# Mutating a helical minibinder against a bacterial GDSL-family lipase

The target is a bacterial GDSL-family lipase/acylhydrolase, or possibly one domain of it.

Target sequence: MKQIIAFGDSNTWGLNPVLRNRYPEDVRWTGLLRKKLSRNGFELVEEGLCGRTTVFDDPDRSGLKGEEAITGILSRNSRSFAVIIMLGTNDCKTVFGATAEEIGKGLERCLDRFESEISPEHILVIAPVELGEDVWKPEKDPAFSRKSVRVSAELKTVYSKIAGKRGHLFLAAADYVSPSRFDDEHINAEGHSVLAEAVYRTLTDSFLQTG

Starting minibinder, 75 residues: SKGLTGAERARNLKIMEEQKKLATDKYGKAIAGTTQALADVPDSDVKEKARLTEIIVDLQKEMVVLLAVVIKAYS

Folding the sequences together gives this model.
Amino acid sequence: MKQIIAFGDSNTWGLNPVLRNRYPEDVRWTGLLRKKLSRNGFELVEEGLCGRTTVFDDPDRSGLKGEEAITGILSRNSRSFAVIIMLGTNDCKTVFGATAEEIGKGLERCLDRFESEISPEHILVIAPVELGEDVWKPEKDPAFSRKSVRVSAELKTVYSKIAGKRGHLFLAAADYVSPSRFDDEHINAEGHSVLAEAVYRTLTDSFLQTG
Amino acid sequence: SKGLTGAERARNLKIMEEQKKLATDKYGKAIAGTTQALADVPDSDVKEKARLTEIIVDLQKEMVVLLAVVIKAYS
């Protein structure tokens, strides 16, 4: 069975903004997508990690740089047909001071790694959801700032151009879902369902064969 | 629960009740806190009242979805 890797952060891992645990497989978008893809003869490998960035080294937590994880993931999944990458939200944190352009360069380093083993037309770039306007508030996630909200909103345009130049598929998650208004950061159950359908449709309009 | 032993059914029931309680406790606290915040917003701040009302509705819907998923998974 052909494998598709879903690579990302807490919104790919399926963090529940209220319970702070993992949404069940029947709720999180990667689990829902796995069920849909089984009809097409594909298996989905989940590679979400809470806090993952493209290239930025979190001063408080090791192992979060996406570019450094990809070689090991590909080694463990050496026959992967495709990858879905949704990453860049954590790059918007105040501590990194990154512009949307710099985050786009970070995305490109991750894409360079995936392109070593996966055809460009089998890579789906998802521009992540935009951070909610109040995410920076003390009761939510003050690792982000008002600037983080603006930078997150700019990723759609930056990522669309990168994907176009590289011959990748593209989806802007913000065209379909917003984060839960409860924490302004993480996708809720309804949003996970909507995202799973949007991703599945993008894949079926491209490299998935219905039969 | 076709094919499950009595011990497996008992374990599933325990997990189901624990997950139901976690969801109702946590979502209940979130709803109560947001409801209190809504009560504290001046009537003139229509945008903030609408925002908090939407959060309450979303939390209620989420809790129903999660309870249904938990019941299906362990019953």

The site consists mostly of loops. The binder's first helix lies against target Asn16, Val18, Leu19 and Phe182. Its second helix runs from target Arg181 and Phe182, past Asn188 and Ala189, to Tyr23, Pro24 and Val27.

All structures and outcomes here are computer predictions, with binding judged by a model's score for the interface rather than by experiment. Each trial mutates the running best, initially the starting design, and is compared with it.

## Trial 1: A30G + I55A

Binder Ala30 rests against target Phe182, and binder Ile55 against target Arg181. When both are trimmed, computed binding falls steeply. The model finds no reliable placement for the binder, so new contacts cannot be read. Lost packing is a plausible cause, and glycine may also loosen the helix, but the two mutations cannot be judged separately.

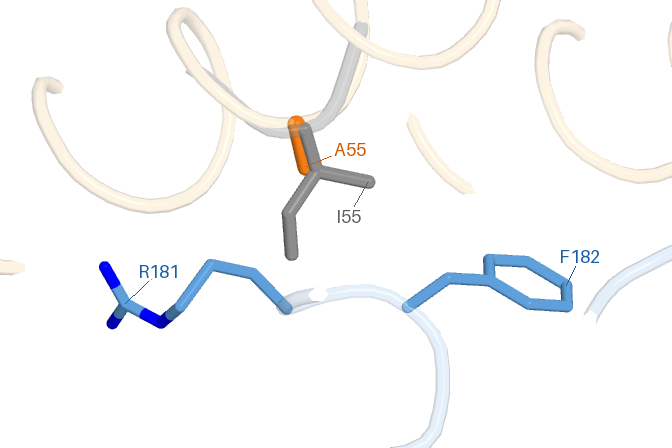
I55A laid onto the earlier pose near target Arg181 and Phe182, with the old side chain gray, the new one orange and target residues blue. These views use one predicted model apiece and draw its polar contacts as dashes; the text counts only contacts that most of the models share.

## Trial 2: Y27V + I55Q

Binder Tyr27 hydrogen-bonds to target Asn16 and lies against target Val18 and Leu19, while binder Ile55 meets target Arg181. Valine and glutamine in their places are predicted to impair binding severely. Again the docking is uncertain. Valine has neither the reach nor the hydroxyl of tyrosine, and glutamine makes a nonpolar contact polar, so either could contribute.

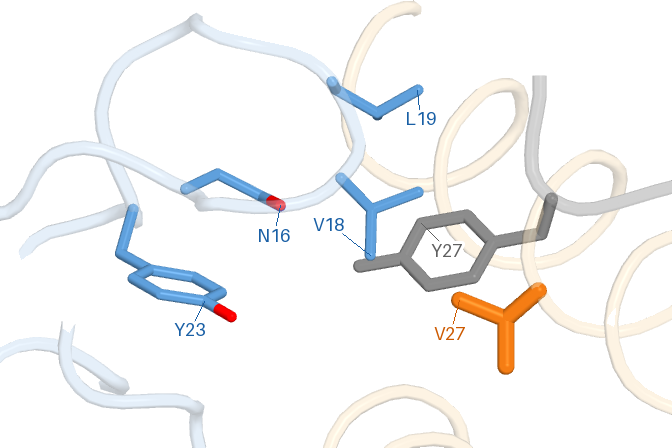
Y27V beside target Asn16, Val18, Leu19 and Tyr23.

## Trial 3: Y27F

This mutation removes only the hydroxyl of binder Tyr27, the hydrogen-bond partner of target Asn16. The variant is far inferior by the score. The ring still touches target Val18 and Leu19, but the hydrogen bond is gone, and binder Glu62 loses contact with target Asn188. In this pose, the ring alone appears insufficient.

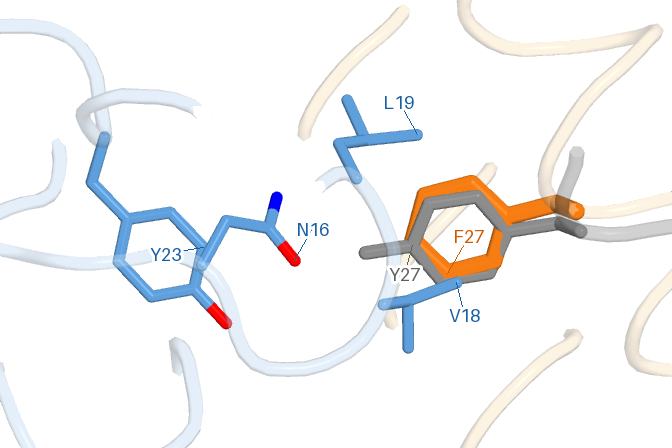
Y27F with target Asn16, Val18, Leu19 and Tyr23.

## Trial 4: I55Q

Binder Ile55, which leans on target Arg181, now becomes glutamine on its own. Computed binding goes down sharply. Gln55 still reaches that arginine, although binder Glu62 again parts from target Asn188. The stem of an arginine is hydrocarbon, and it probably makes a better partner for a nonpolar side chain than for an amide.

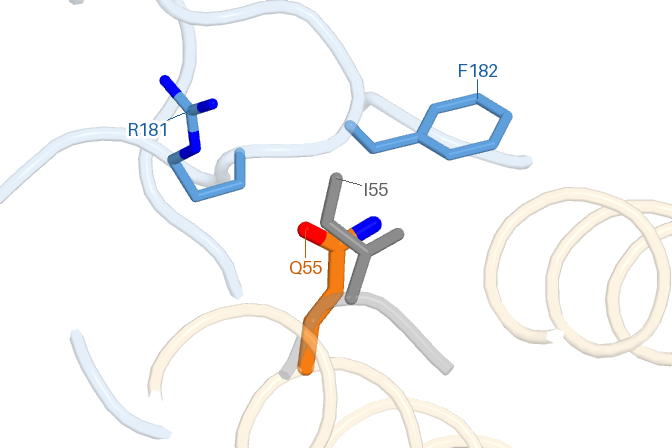
I55Q next to target Arg181 and Phe182.

## Trial 5: K26R + R51K

Binder Lys26 touches target Leu19. Binder Arg51 touches target Arg181, close to the positive charges of both that residue and target Lys140. Exchanging the two residue types is predicted to improve binding, and the variant becomes the running best.

Arg26 keeps the leucine contact, while Lys51 forms salt bridges with target Glu133 and Asp134. Trading repulsion for attraction is the likeliest source of the gain, though neither mutation is tested alone.

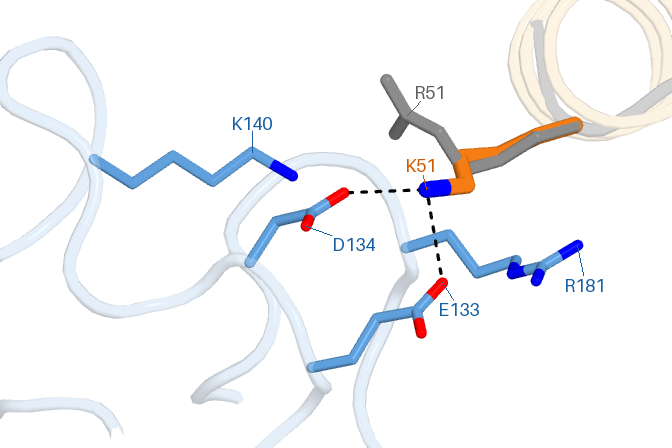
R51K among target Glu133, Asp134, Lys140 and Arg181.

## Trial 6: V64P

Binder Val64, in the second helix, makes no lasting contact with the target. With proline there, computed binding goes up, and the mutation is carried forward. Pro64 makes no lasting contact either, but binder Lys47 gains a salt bridge to target Glu133. Proline usually bends or destabilizes a helix, so the effect may be an indirect one on shape; local contacts do not explain it.

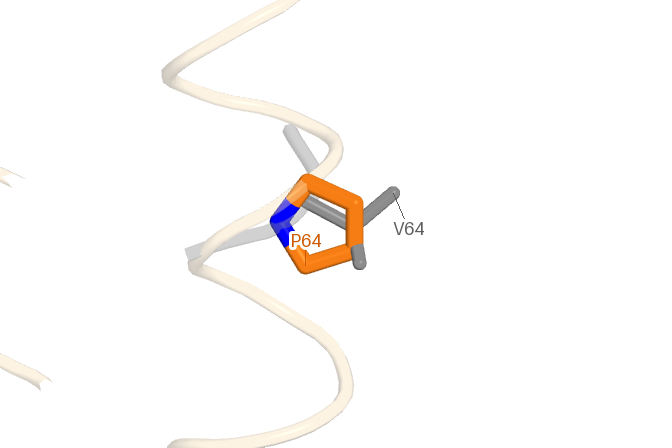
V64P, with no target residue near enough to draw.

## Trial 7: E62T + L66F

Binder Glu62 touches target Tyr23 and Ala189, hydrogen-bonding to the former and to the backbone of the latter. Binder Leu66 now sits against target Pro24. Threonine and phenylalanine at these positions give a design that is far inferior by the score.

Thr62 merely touches target Asn188, and Phe66 spreads over target Leu19, Tyr23 and Pro24. Polar contacts appear elsewhere, but the glutamate's hydrogen bonds vanish, as does the one from binder Tyr27 to target Asn16. These losses may outweigh the added packing.

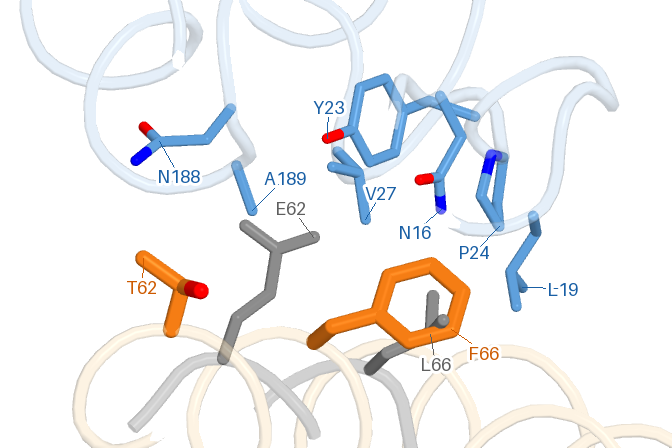
E62T + L66F amid target residues including Leu19, Tyr23, Pro24, Asn188 and Ala189.

## Trial 8: A73Q

Binder Ala73, near the end of the second helix, has no regular partner on the target. Glutamine leaves computed binding about level and is not kept. It only grazes target Pro24, probably too lightly to matter.

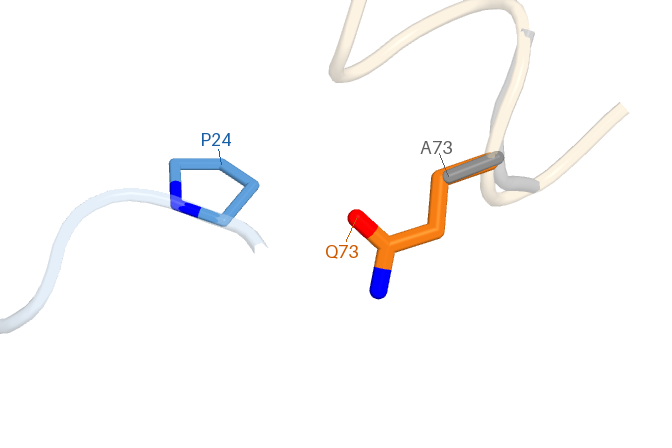
A73Q near target Pro24.

## Trial 9: V69L

Binder Val69 nestles against target Pro24 and Val27. Lengthening it to leucine is predicted to impair binding. Leu69 leaves the proline and just brushes target Asp26 and Val27. Both side chains are nonpolar, which suggests that shape is what counts here.

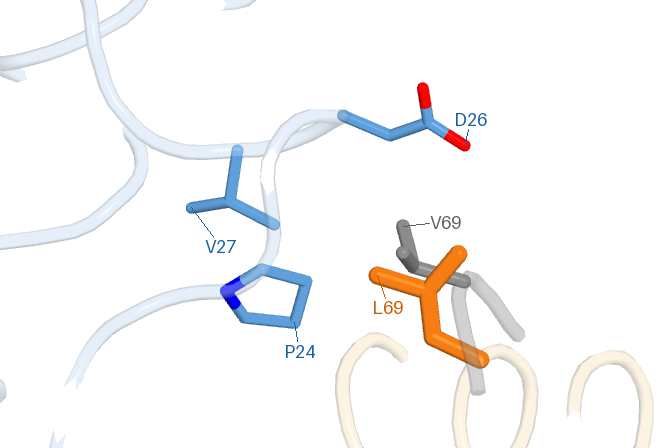
V69L beside target Pro24, Asp26 and Val27.

## Trial 10: L13R

Binder Leu13, in the first helix, lacks any persistent target contact. By the score, arginine is roughly its equal, and the running best stands. Arg13 finds no partner either, as would be expected outside the interface.

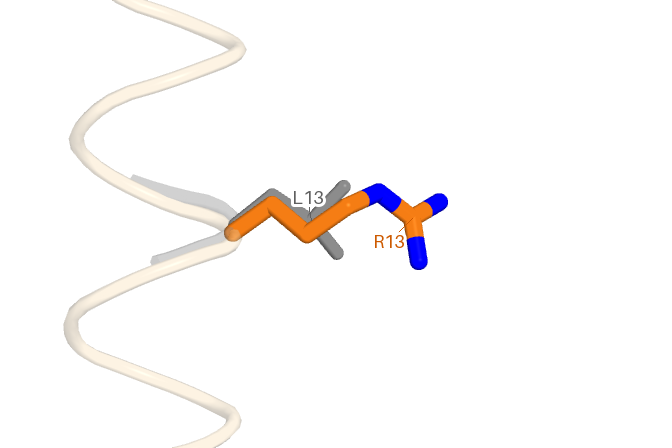
L13R, with no target residue within drawing distance.

## Trial 11: V69W

Tryptophan replaces binder Val69 against target Pro24 and Val27. Computed binding goes down. Trp69 gives up both contacts for target Asp26, and binder Leu66 moves from target Pro24 to Tyr23. Like leucine, the larger residue seems unable to settle where valine fits.

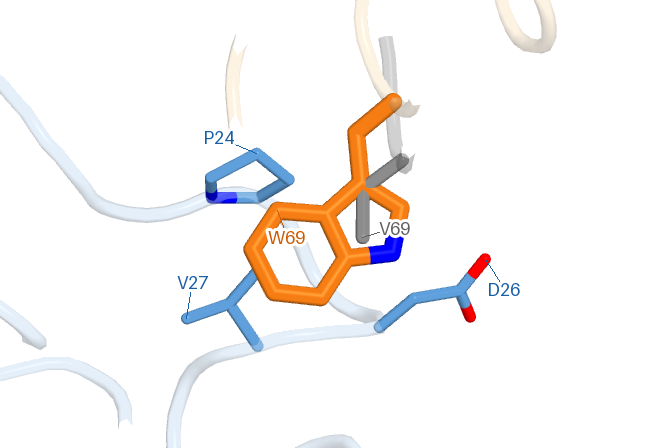
V69W with target Pro24, Asp26 and Val27.

## Trial 12: E54P

Binder Glu54 forms a salt bridge with target Arg181. The proline variant is inferior by the score. Pro54 touches the arginine but cannot pair with its charge, and the bridge from binder Lys47 to target Glu133 also disappears. Lost charge pairing, helix distortion or both may be responsible.

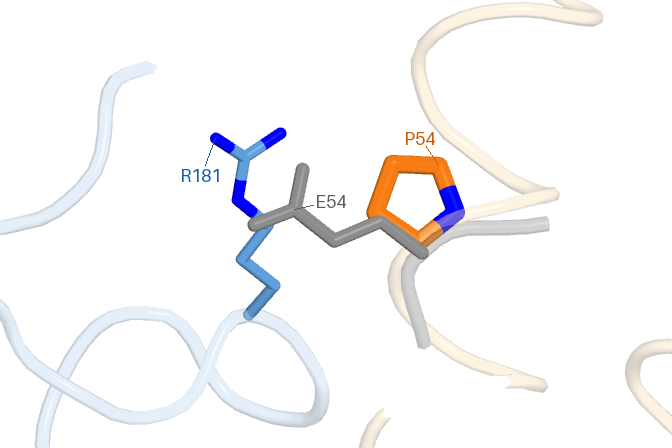
E54P next to target Arg181.

## Trial 13: Y27R + K51M

Binder Tyr27 contacts target Asn16, Val18 and Leu19. Binder Lys51 bridges to target Glu133 and Asp134, near the like charge of target Lys137. With arginine and methionine substituted, computed binding drops heavily. No dependable pose emerges. Placing a charge by a nonpolar patch and removing one from an acidic patch could each be costly.

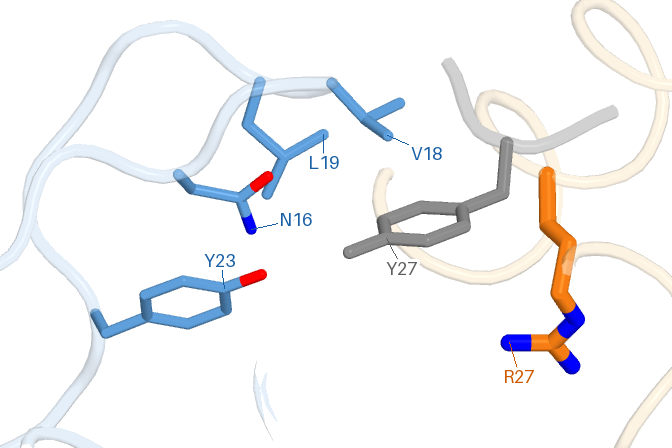
Y27R laid onto the earlier pose, with target Asn16, Val18, Leu19 and Tyr23.

## Trial 14: L59K + L66F

Binder Leu59 lies against target Phe182, and binder Leu66 against target Pro24. Changing them to lysine and phenylalanine is predicted to impair binding greatly. The model cannot place this binder with confidence. Lysine may be hard to bury against the target's ring, but L66F also features in the large loss of trial 7, so the cause remains open.

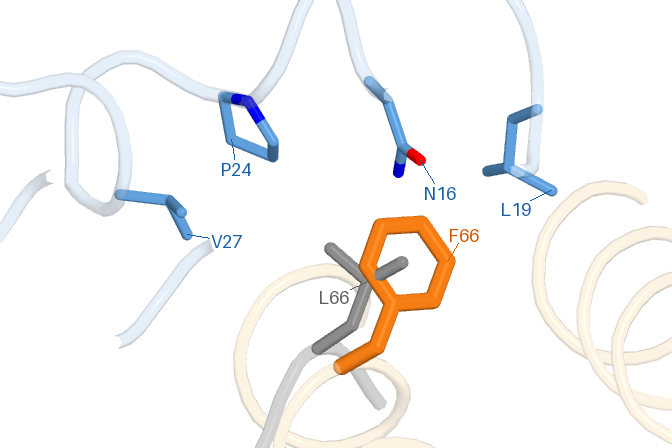
L66F laid onto the earlier pose, with target Asn16, Leu19, Pro24 and Val27.

## Trial 15: E62Q

Binder Glu62, hydrogen-bonded to target Tyr23 and the backbone of target Ala189, becomes its neutral amide. Computed binding declines. Gln62 bonds to the target backbone at Ala189 and Glu190 and touches target Asn188, but lets go of the tyrosine. Binder Lys47 also loses its salt bridge. A carboxylate, which accepts hydrogen bonds through both oxygens, seems better matched to this polar spot.

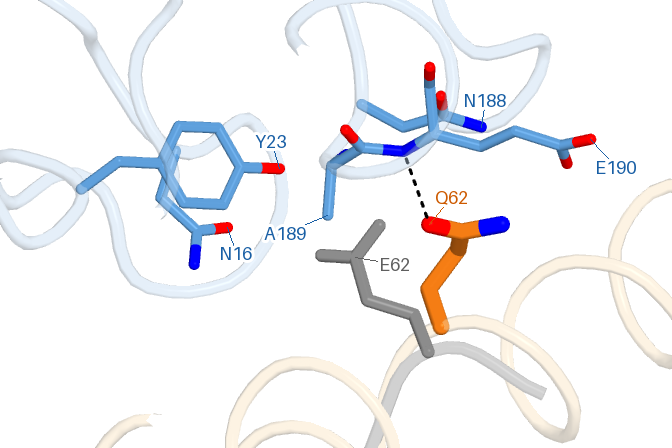
E62Q among target Asn16, Tyr23, Asn188, Ala189 and Glu190.

## Trial 16: I55F + L59I

Binder Ile55 now touches target Arg181 and Phe182, and binder Leu59 shares the latter. Two nonpolar replacements make little difference to computed binding and are not adopted.

Phe55 keeps the arginine contact and Ile59 the phenylalanine contact, but the binder shifts. Its Tyr27 releases target Asn16, while its Gln19 hydrogen-bonds to target Asn21 and its Arg26 to the backbone of target Val18. These new bonds may offset the lost one, a compensation absent with Y27F.

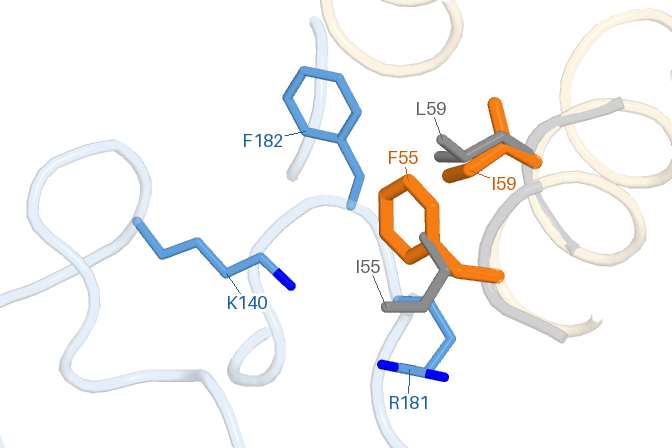
I55F + L59I with the old binder laid onto the new pose, near target Lys140, Arg181 and Phe182.

## Trial 17: L22I + A30S

In the binder's first helix, Leu22 touches target Leu19 and Ala30 touches target Phe182. The variant with isoleucine and serine is superior by the score and becomes the running best.

Both new residues keep the same partners, but the pose moves. Binder Gln19 gains contact with target Leu19 and a hydrogen bond to target Asn21, and binder Arg26 bonds to the backbone of target Val18. Binder Tyr27 leaves target Asn16 and Leu19. The gain may come from this reseating, which cannot be assigned to either mutation alone.

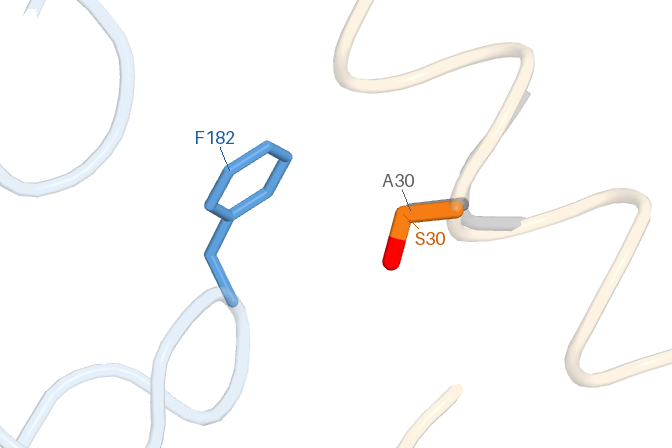
A30S beside target Phe182, with the old binder laid onto the new pose.

## Trial 18: R26M

Binder Arg26 lies against target Val18 and Phe182 and hydrogen-bonds to the valine's backbone. Methionine is predicted to leave binding essentially unchanged, so arginine stays. Met26 preserves both packing contacts without the hydrogen bond, suggesting that a long side chain matters more here than a charged tip.

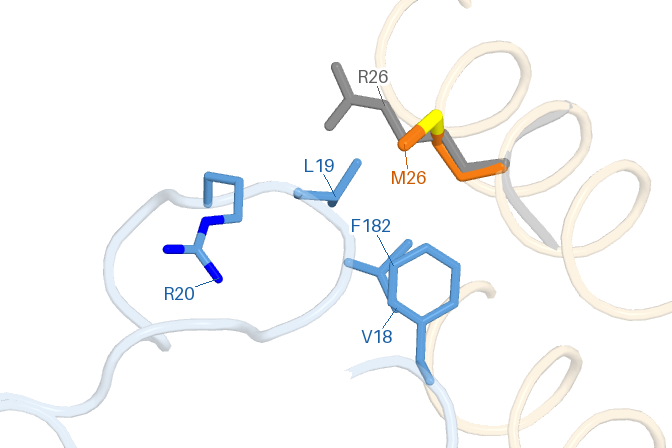
R26M with target Val18, Leu19, Arg20 and Phe182.

## The final design

The best design overall comes from trial 17 and carries L22I + K26R + A30S + R51K + V64P. Its computed binding is far better than that of the starting design, and the model is confident of its interface.

Final sequence: SKGLTGAERARNLKIMEEQKKIATDRYGKSIAGTTQALADVPDSDVKEKAKLTEIIVDLQKEMPVLLAVVIKAYS

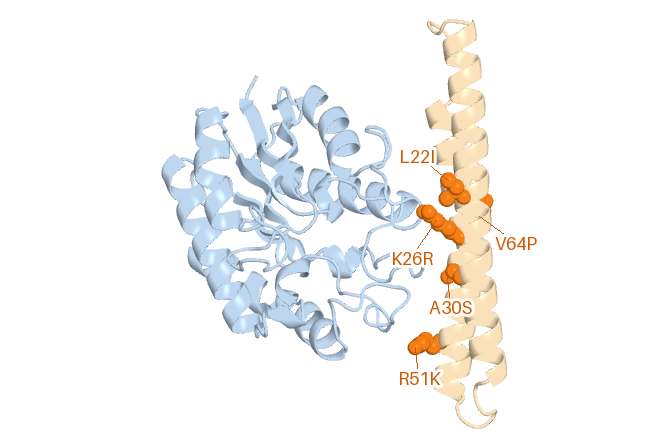
The whole final complex, with the target pale blue, the binder pale orange and side chains that differ from the start as orange spheres.

## What this target wants from a binder

The predictions favor nonpolar packing around target Arg181 and Phe182, supplied by binder positions 55 and 59. Isoleucine and leucine serve, and phenylalanine with isoleucine does about as well, whereas glutamine at 55 is strongly disfavored.

At the target's Val18 and Leu19 loop, the favored design presents Gln19, Ile22, Tyr27, Leu66 and a long side chain at 26, either arginine or methionine. Its small Ser30 sits against target Phe182. Every variant lacking binder Tyr27 scores far worse, although all were tested before the pose shifted and its hydrogen bond gave way.

Among polar contacts, the predictions favor glutamate at binder position 62, which in the final pose hydrogen-bonds to target Ser180 and Asn188. Lysine at binder position 51 appears to suit target Glu133 and Asp134. Binder Lys72 also pairs with target Asp26, though its contribution is untested. Nearby, target Pro24 and Val27 are better matched by a compact valine at binder position 69 than by leucine or tryptophan.

By these predictions, the changes to avoid are polar residues in the nonpolar patch, replacement of binder Tyr27 or Glu62, and extra bulk at 69 or possibly 66. Proline depends on its place in the binder: it is favored at 64, away from the target, and disfavored at 54, where it replaces a salt-bridging glutamate.